Engineer: The target is a ferritin-like domain-containing protein from Acidobacteriota.

Target sequence: MSVTTARALLMDELKNIYSAEKQAVRAYPRLTKAADSGELREAMQEHLEQTQAQVERLERVFERLDARASGKTCEGMRGLLEEAATQAQQIDGGPVRDAALIGALQRIEHYEIAAYGTAATMASLMGEPEIKDLLGQSLQEEKDADEKLTQVAESVNRDALAAGEGMEEEAEEEEQPASRSRRRKAA

Starting minibinder: SDEEAKQDFINSVEDALDSFELFLKILFELSDGPLSEEDKQEIRDQAEFFPKDLEEIIDDYVNYLQ

The two are predicted to dock like this:
């Protein structure tokens, strides 16, 4: 069945967002365990609680449209969550992994900012001010979450840089042991 | 329409399956070594949501047919 009306397009967008939020709710606890920074973990846990509330808020939106809440697999969110896990798995625990997680999570937030912004605009143009307000609340929460992650990133990325320099320094000492350095100079 | 309701039903079933599969992929990818008792409990908790989701999806479609 093709989407041929603005209302049908809004419904399709809402089903997509509903899937995305439910995917995030299921995935976030495990992703949070991969983070080492207490500040990052706290931000992720707070956002998980917001996301759970956003699922319930979407159910209220569907109710106002005289529809049952139903999902349509959001492939965009699936890919973003998979990439977050893959990046985290490939990096040892610590500030470098935390930096990678923040980047992945901010991409997720921007995906949702676009999705909620699009849906809220459609609801407004269709004369659905209550639905627009509900979606706008979720939009603002995603914007705030993105801003929070930027603040966390300032210290985490600094720590990641310092950790990489430490590993390079240790590698250079092993590559140029004191005896090898002395031999090189004598030669 | 009847075709829209059928497609919504199929999509909802696929969405529930995809979401559970995604959870499993992430859990196994990020697990270090044998699963802890906490990990096993998380799998059981997530698995319990799946039949409940399906039951709601099925009921919704069956009620539409009424």
């Amino acid at each position: 069945m093709s989407v041929t009306t603005a209302r049908a397009l809004l419904m399709d967008e809402l089903k997509n967002i509903y899937s995305a939020e439910k995917q995030a709710v299921r995935a976030y606890p495990r992703l949070t365990k991969a983070a080492d920074s207490g500040e990052l973990r706290e931000a992720m846990q707070e956002h998980l609680e917001q996301t759970q509330a956003q699922v319930e808020r979407l159910e209220r939106v569907f109710e106002r449209l005289d529809a049952r809440a139903s999902g349509k697999t959001c492939e965009g969110m699936r890919g973003l969550l998979e990439e977050a896990a893959t990046q985290a798995q490939q990096i040892d625990g610590g500030p470098v992994r935390d930096a990678a997680l923040i980047g992945a999570l901010q991409r997720i937030e921007h995906y949702e900012i676009a999705a909620y912004g699009t849906a809220a605009t459609m609801a407004s143009l269709m004369g659905e001010p209550e639905i627009k307000d509900l979606l706008g609340q979720s939009l603002q929460e995603e914007k705030d979450a993105d801003e929070k992650l930027t603040q966390v990133a300032e210290s985490v990325n600094r720590d990641a840089l310092a950790a990489g320099e430490g590993m390079e320094e240790e590698a250079e000492e092993e590559e140029q042991p004191a005896s090898r350095s002395r031999r090189r100079k004598a030669a | 329409s009847d075709e829209e309701a059928k497609q919504d039903f199929i999509n909802s079933v696929e969405d529930a399956l995809d979401s559970f599969e995604l959870f499993l992929k992430i859990l196994f990818e990020l697990s270090d070594g044998p699963l802890s008792e906490e990990d096993k409990q998380e799998i059981r908790d997530q698995a319990e949501f799946f039949p409940k989701d399906l039951e709601e999806i099925i009921d919704d479609y069956v009620n539409y047919l009424q």

Analyst: All structures and binding effects here are model predictions, and experiments could show otherwise.

Engineer: What does p.Asp15Thr/p.Glu21Trp/p.Leu30Val/p.Glu38Gln do to the binder? Asp15 hydrogen-bonds to target Ser19, Glu21 and Glu38 pair with target Arg78 and Lys33, and Leu30 rests against target Arg30, Ala85, Ala88 and Gln89.

Analyst: The design is a much poorer predicted binder. It cannot be placed reliably on the target, so no single substitution can be blamed. The starting sequence remains the template we build on.

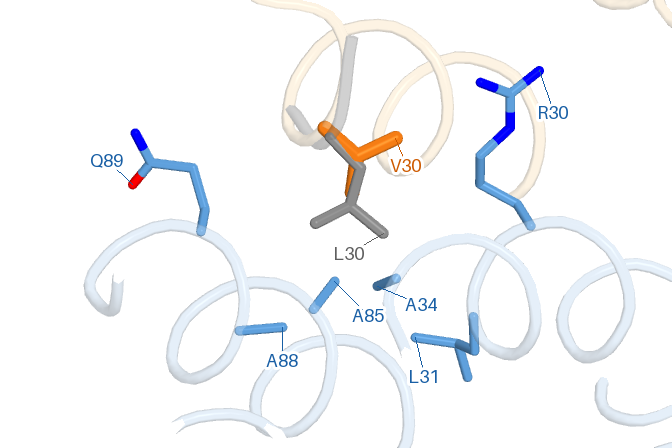
p.Leu30Val overlaid on the starting pose near target Arg30, Ala85 and Ala88, with the old side chain gray, the new orange and target residues blue. The close-ups each come from a single predicted structure, whose polar contacts are dashed; the text follows the consensus of the predictions, so the two can differ.

Engineer: And p.Gln46Glu? This second-helix glutamine hydrogen-bonds to target Arg26.

Analyst: It is predicted to be harmless but no help, and the template stays. A salt bridge to that arginine replaces the hydrogen bonds, apparently an even trade.

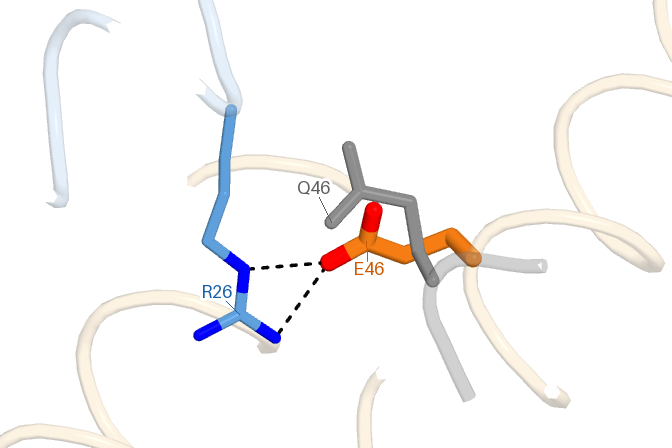
p.Gln46Glu beside target Arg26.

Engineer: What about p.Leu22Asp? The leucine, in the first helix, sits among target Gln23, Arg78, Leu81 and Glu82.

Analyst: That design is predicted to bind far more weakly. Asp22 pairs with target Arg78, but binder Glu21 and Lys25 lose their salt bridges. A short, charged side chain probably cannot replace leucine's nonpolar packing.

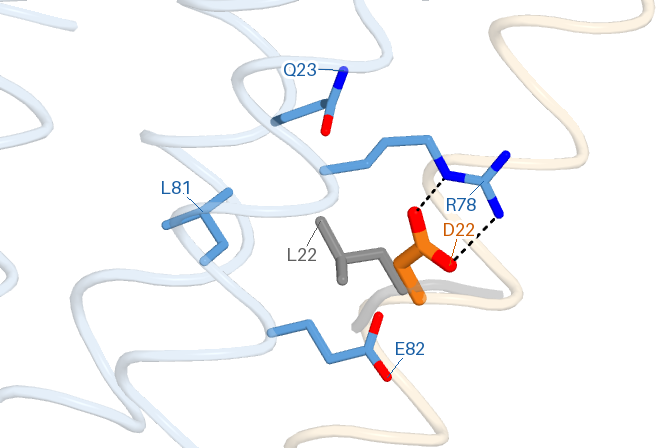
p.Leu22Asp among target Gln23, Arg78, Leu81 and Glu82.

Engineer: Next is p.Glu4Trp/p.Glu29Asp/p.Gln46Leu/p.Asp60Pro. The old residues touch target Met1, Thr86, Arg26 and Arg68, respectively.

Analyst: The set is predicted to be harmful. Trp4 has no lasting contact, Asp29 and Leu46 lose their hydrogen bonds, and Pro60 cannot form a salt bridge. Proline may also strain the second helix.

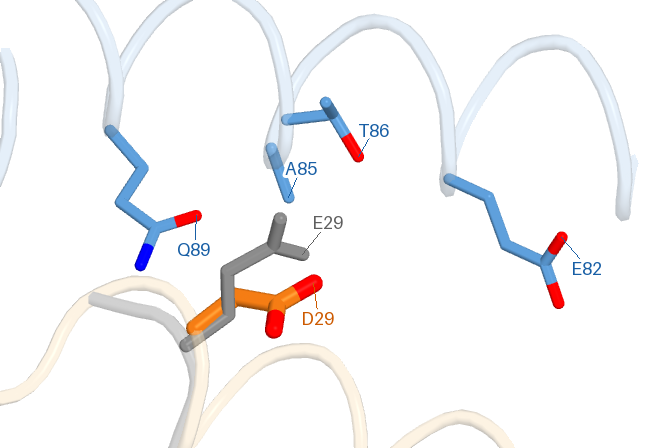
p.Glu29Asp near target Ala85, Thr86 and Gln89.

Engineer: How does p.Ser19Gln fare? The binder's serine hydrogen-bonds to target Arg26.

Analyst: It gives a better predicted binder and becomes the template. Gln19 gives up that bond and lies against target Lys22 and Gln23, so its longer reach likely fills the space better.

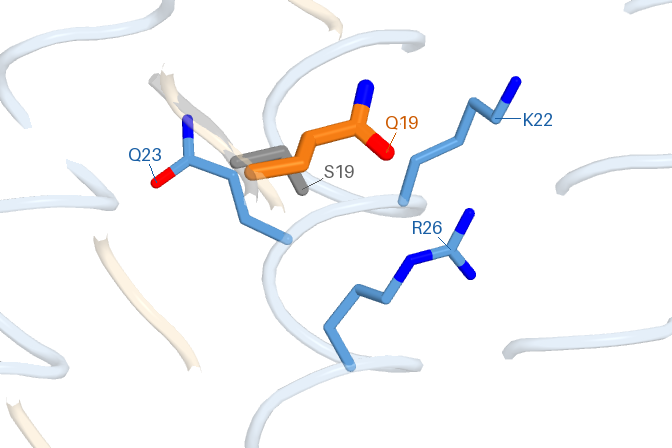
p.Ser19Gln with target Lys22, Gln23 and Arg26.

Engineer: What of p.Leu27Tyr, where the first-helix leucine leans on target Arg30?

Analyst: Predicted binding is weaker. Tyrosine still touches that arginine, but binder Asp39 and Glu42 lose their salt bridges to it. The hydroxyl-tipped ring may disturb their arrangement.

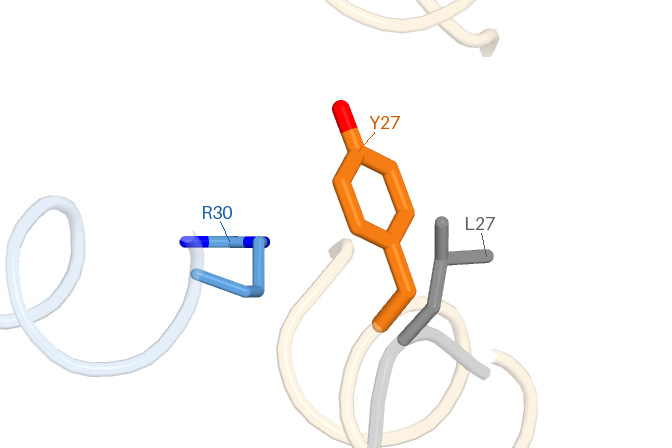
p.Leu27Tyr beside target Arg30.

Engineer: And p.Gln46Ala, removing the amide that bonds to target Arg26's backbone?

Analyst: The substitution is predicted to be harmless, with no gain, so Gln46 stays. Alanine makes no lasting contact, suggesting this side chain contributes little.

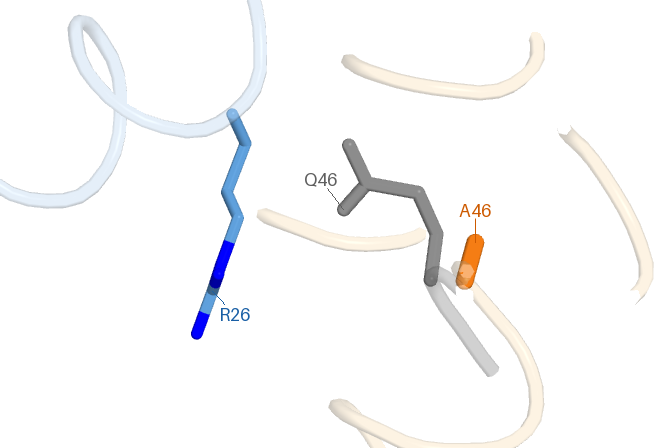
p.Gln46Ala near target Arg26.

Engineer: Consider p.Ile26Val/p.Leu27Ala/p.Glu42Gln/p.Asp53Asn. Ile26 touches target Arg30, Leu31, Leu81 and Ala85, and Leu27 also meets Arg30. Glu42 pairs with target Arg30 and Lys33, and Asp53 with target Lys22 and Arg26.

Analyst: This is a poorer predicted binder. Val26 no longer reaches target Arg30 or Leu81, Ala27 still touches Arg30, and neither amide forms salt bridges. Lost packing and lost charge could both contribute.

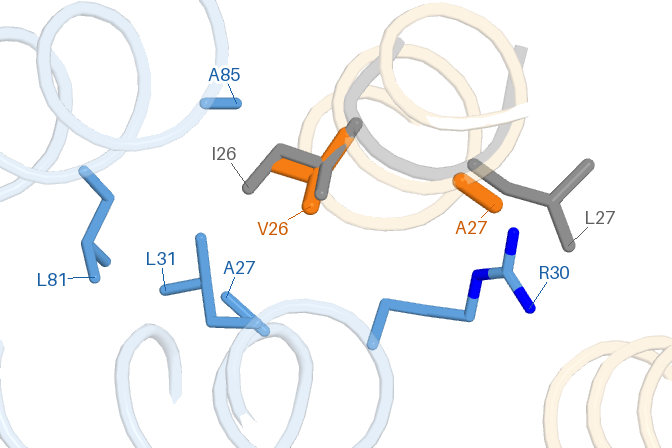
p.Ile26Val/p.Leu27Ala near target Arg30, Leu31, Leu81 and Ala85.

Engineer: What about p.Gln19Arg/p.Glu21Val/p.Phe49Trp/p.Asp60Tyr? Gln19 touches target Lys22 and Gln23, Phe49 touches target Arg26, and the acids pair with target Arg78 and Arg68.

Analyst: It is predicted to bind more weakly. The new rings keep contact, but both salt bridges go, and Arg19 brings positive charge close to target Lys22. Poorer charge matching is a plausible cause.

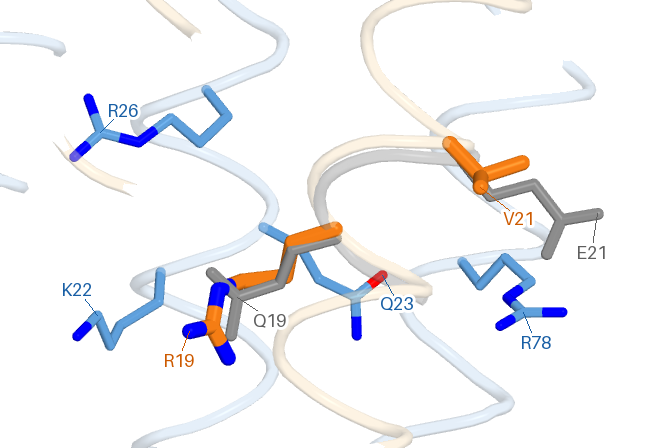
p.Gln19Arg/p.Glu21Val with target Lys22, Gln23 and Arg78.

Engineer: And p.Leu27Phe, at the leucine against target Arg30?

Analyst: Phenylalanine is predicted to be helpful and joins the template. It keeps that contact, while binder Leu30 now reaches target Leu31. A ring without tyrosine's hydroxyl may suit the arginine while sparing its salt bridges.

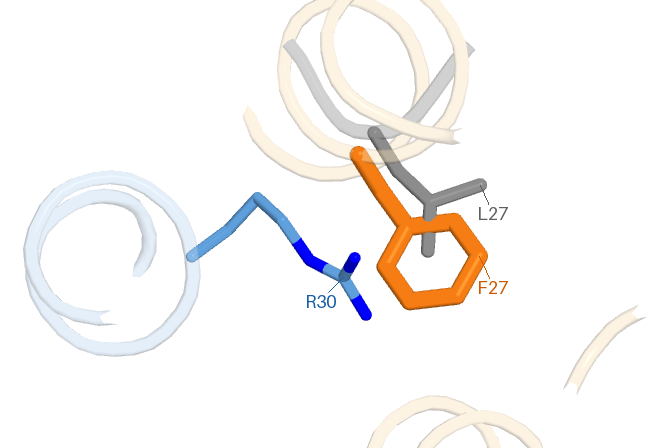
p.Leu27Phe beside target Arg30.

Engineer: Next is p.Lys25Asn/p.Asp32His/p.Glu38Gln/p.Glu42Gly. Lys25 pairs with target Glu82, Glu38 with target Lys33, and Glu42 with target Arg30 and Lys33. Asp32, in the loop, has no regular partner.

Analyst: Together they are predicted to be very harmful. None of the new residues holds a contact. The missing salt bridges probably matter, and glycine may loosen the second helix.

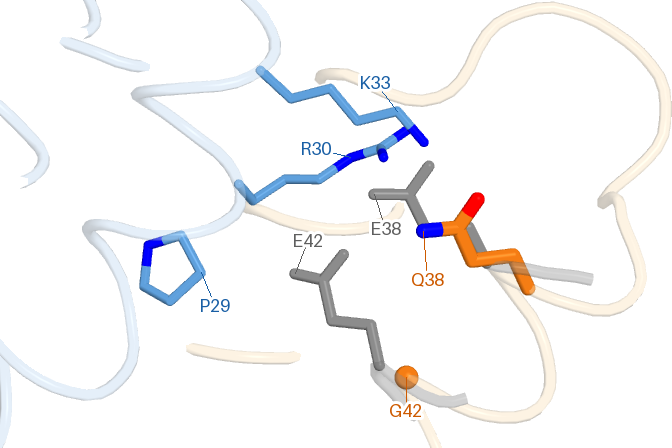
p.Glu38Gln/p.Glu42Gly near target Arg30 and Lys33.

Engineer: How about p.Glu14Asp/p.Asp15Asn/p.Glu29Asp/p.Leu30Glu? Glu14 grazes target Thr73, Asp15 and Glu29 hydrogen-bond to target Ser19 and Thr86, and Leu30 nestles by target Leu31, Ala85 and Ala88.

Analyst: Predicted binding is far weaker, and no reliable binding position emerges. Putting charge on a largely nonpolar patch at position 30 is one suspect, but it is not isolated.

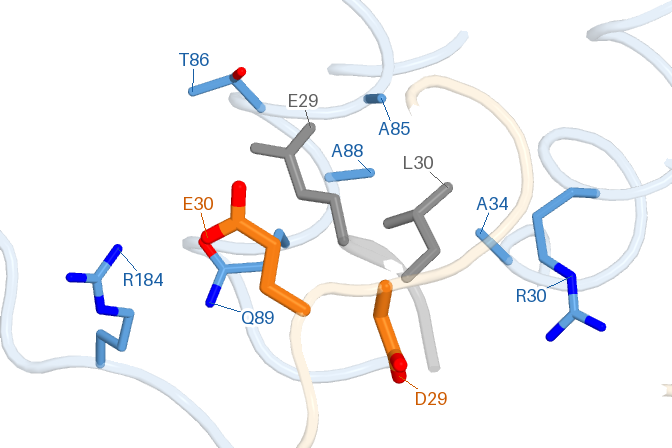
p.Glu29Asp/p.Leu30Glu overlaid on the template's pose near target Ala85, Thr86, Ala88 and Gln89.

Engineer: And p.Gln7Lys/p.Asn11Glu/p.Asp18Asn/p.Phe49Gln? Gln7 has no lasting contact, Asn11 brushes target Gly71 and Lys72, Asp18 hydrogen-bonds to target Thr73 and Arg78, and Phe49 touches target Arg26.

Analyst: This design is predicted to bind more tightly and becomes the template. Asn18 hydrogen-bonds to target Gln23 and Arg78, Glu11 meets target Lys72, and Gln49 still touches target Arg26. Lys7 sits near the like-charged target Lys15. Asn18's bonding may help, but the credit belongs to the set.

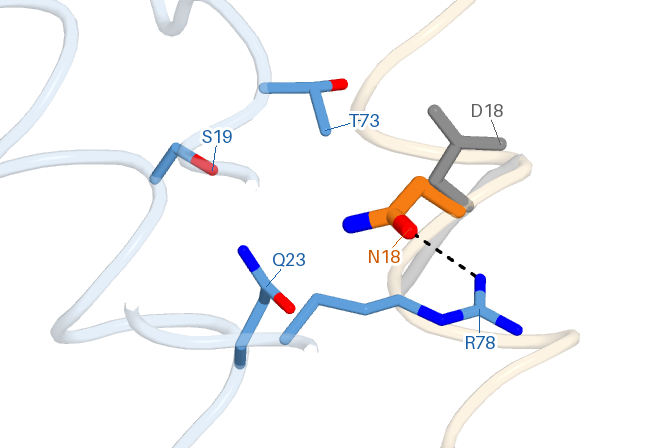
p.Asp18Asn among target Gln23, Thr73 and Arg78.

Engineer: What of p.Asn18Tyr/p.Glu42Tyr/p.Gln46Glu/p.Gln49Tyr? Asn18 bonds to target Gln23 and Arg78, Glu42 pairs with target Arg30, and both glutamines touch target Arg26.

Analyst: The result is a much poorer predicted binder. Tyr18 keeps contact without the hydrogen bonds, and Tyr42 only skims target Pro29. Glu46 and Tyr49 meet target Arg26, which loses binder Asp53. Since Glu46 alone was tolerated earlier, the tyrosines are likelier causes.

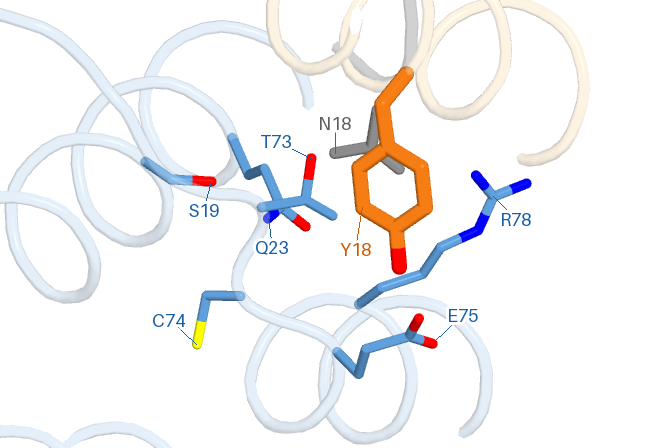
p.Asn18Tyr near target Gln23, Thr73 and Arg78.

Engineer: What does p.Lys7Gln do, given that the lysine is near target Lys15?

Analyst: Predicted binding is about the same, so Lys7 stays. Gln7 makes no lasting contact, suggesting that neither the lysine nor its repulsion matters much.

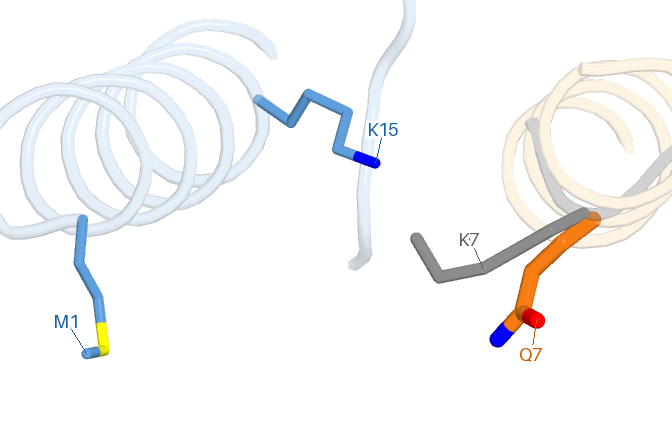
p.Lys7Gln near target Met1 and Lys15.

Engineer: And p.Glu11Asp, shortening the side chain that touches target Lys72?

Analyst: It is predicted to be harmless, without improving on the template. Asp11 only grazes target Gly71 and Lys72, so close contact there seems dispensable.

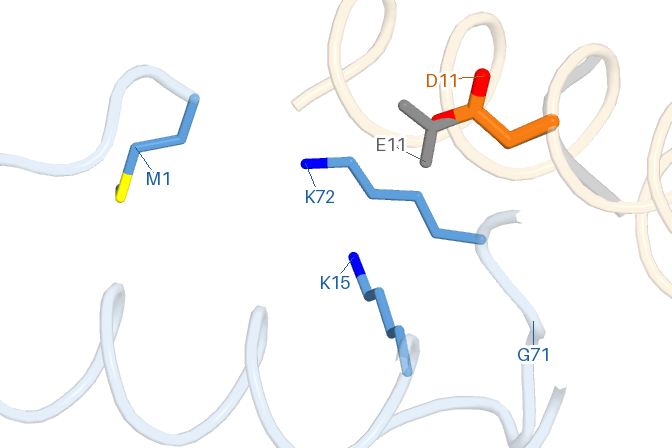
p.Glu11Asp near target Gly71 and Lys72.

Engineer: How does p.Phe27Trp fare, where the ring lies against target Arg30?

Analyst: Tryptophan is predicted to be harmful. It still touches that arginine, but binder Asp39 loses its salt bridge there, as with tyrosine, and binder Leu30 loses target Leu31. The larger ring probably crowds the site.

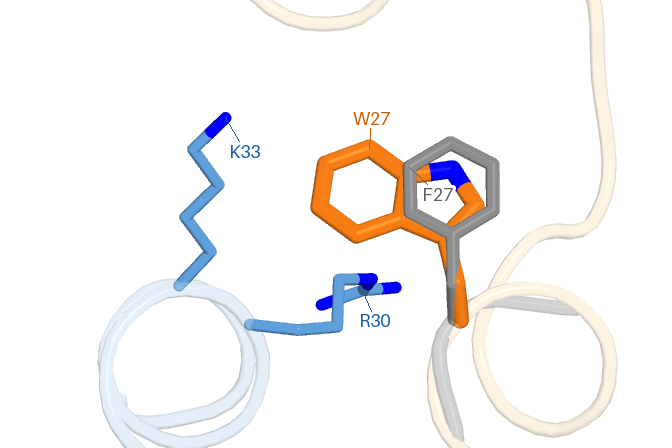
p.Phe27Trp near target Arg30 and Lys33.

Engineer: Which design is best overall?

Analyst: The one carrying p.Gln7Lys/p.Asn11Glu/p.Asp18Asn/p.Ser19Gln/p.Leu27Phe/p.Phe49Gln. It is a far better predicted binder than the start, with a confidently modelled interface.

Final sequence: SDEEAKKDFIESVEDALNQFELFLKIFFELSDGPLSEEDKQEIRDQAEQFPKDLEEIIDDYVNYLQ

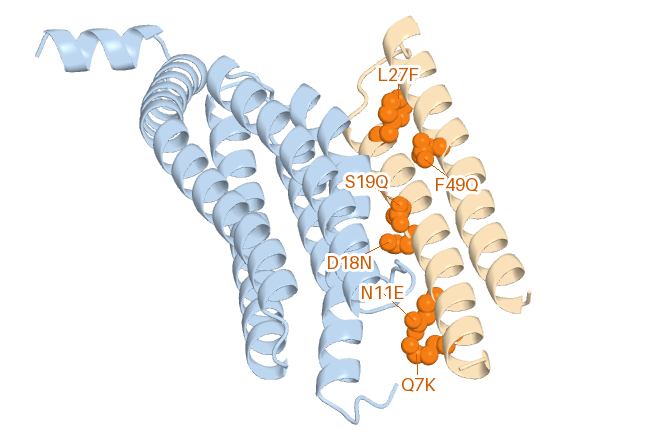
The final complex, with the target pale blue, the binder pale orange and the changed side chains as orange spheres.

Engineer: What does this target want from a binder?

Analyst: The predictions favor a first helix with nonpolar Leu22, Ile26 and Leu30 covering the target surface around Leu81, Ala85 and Leu31. They also favor binder Gln19 against target Lys22 and Gln23, and binder Phe27 against target Arg30. Single substitutions support the choices at 19, 22 and 27.

Around that core, they favor matched charges: binder Asp39 and Glu42 with target Arg30, Glu21 with target Arg78, Asp53 with target Arg26, and Lys25 with target Glu82. Binder Asp15, Asn18 and Glu29 add hydrogen bonds. These polar preferences are less certain, since they rest on modelled contacts and combined substitutions. Binder positions 7, 11 and 46 tolerate the single changes tried.

The predictions disfavor aspartate at binder position 22, tyrosine or tryptophan at 27, and removing several salt bridges at once.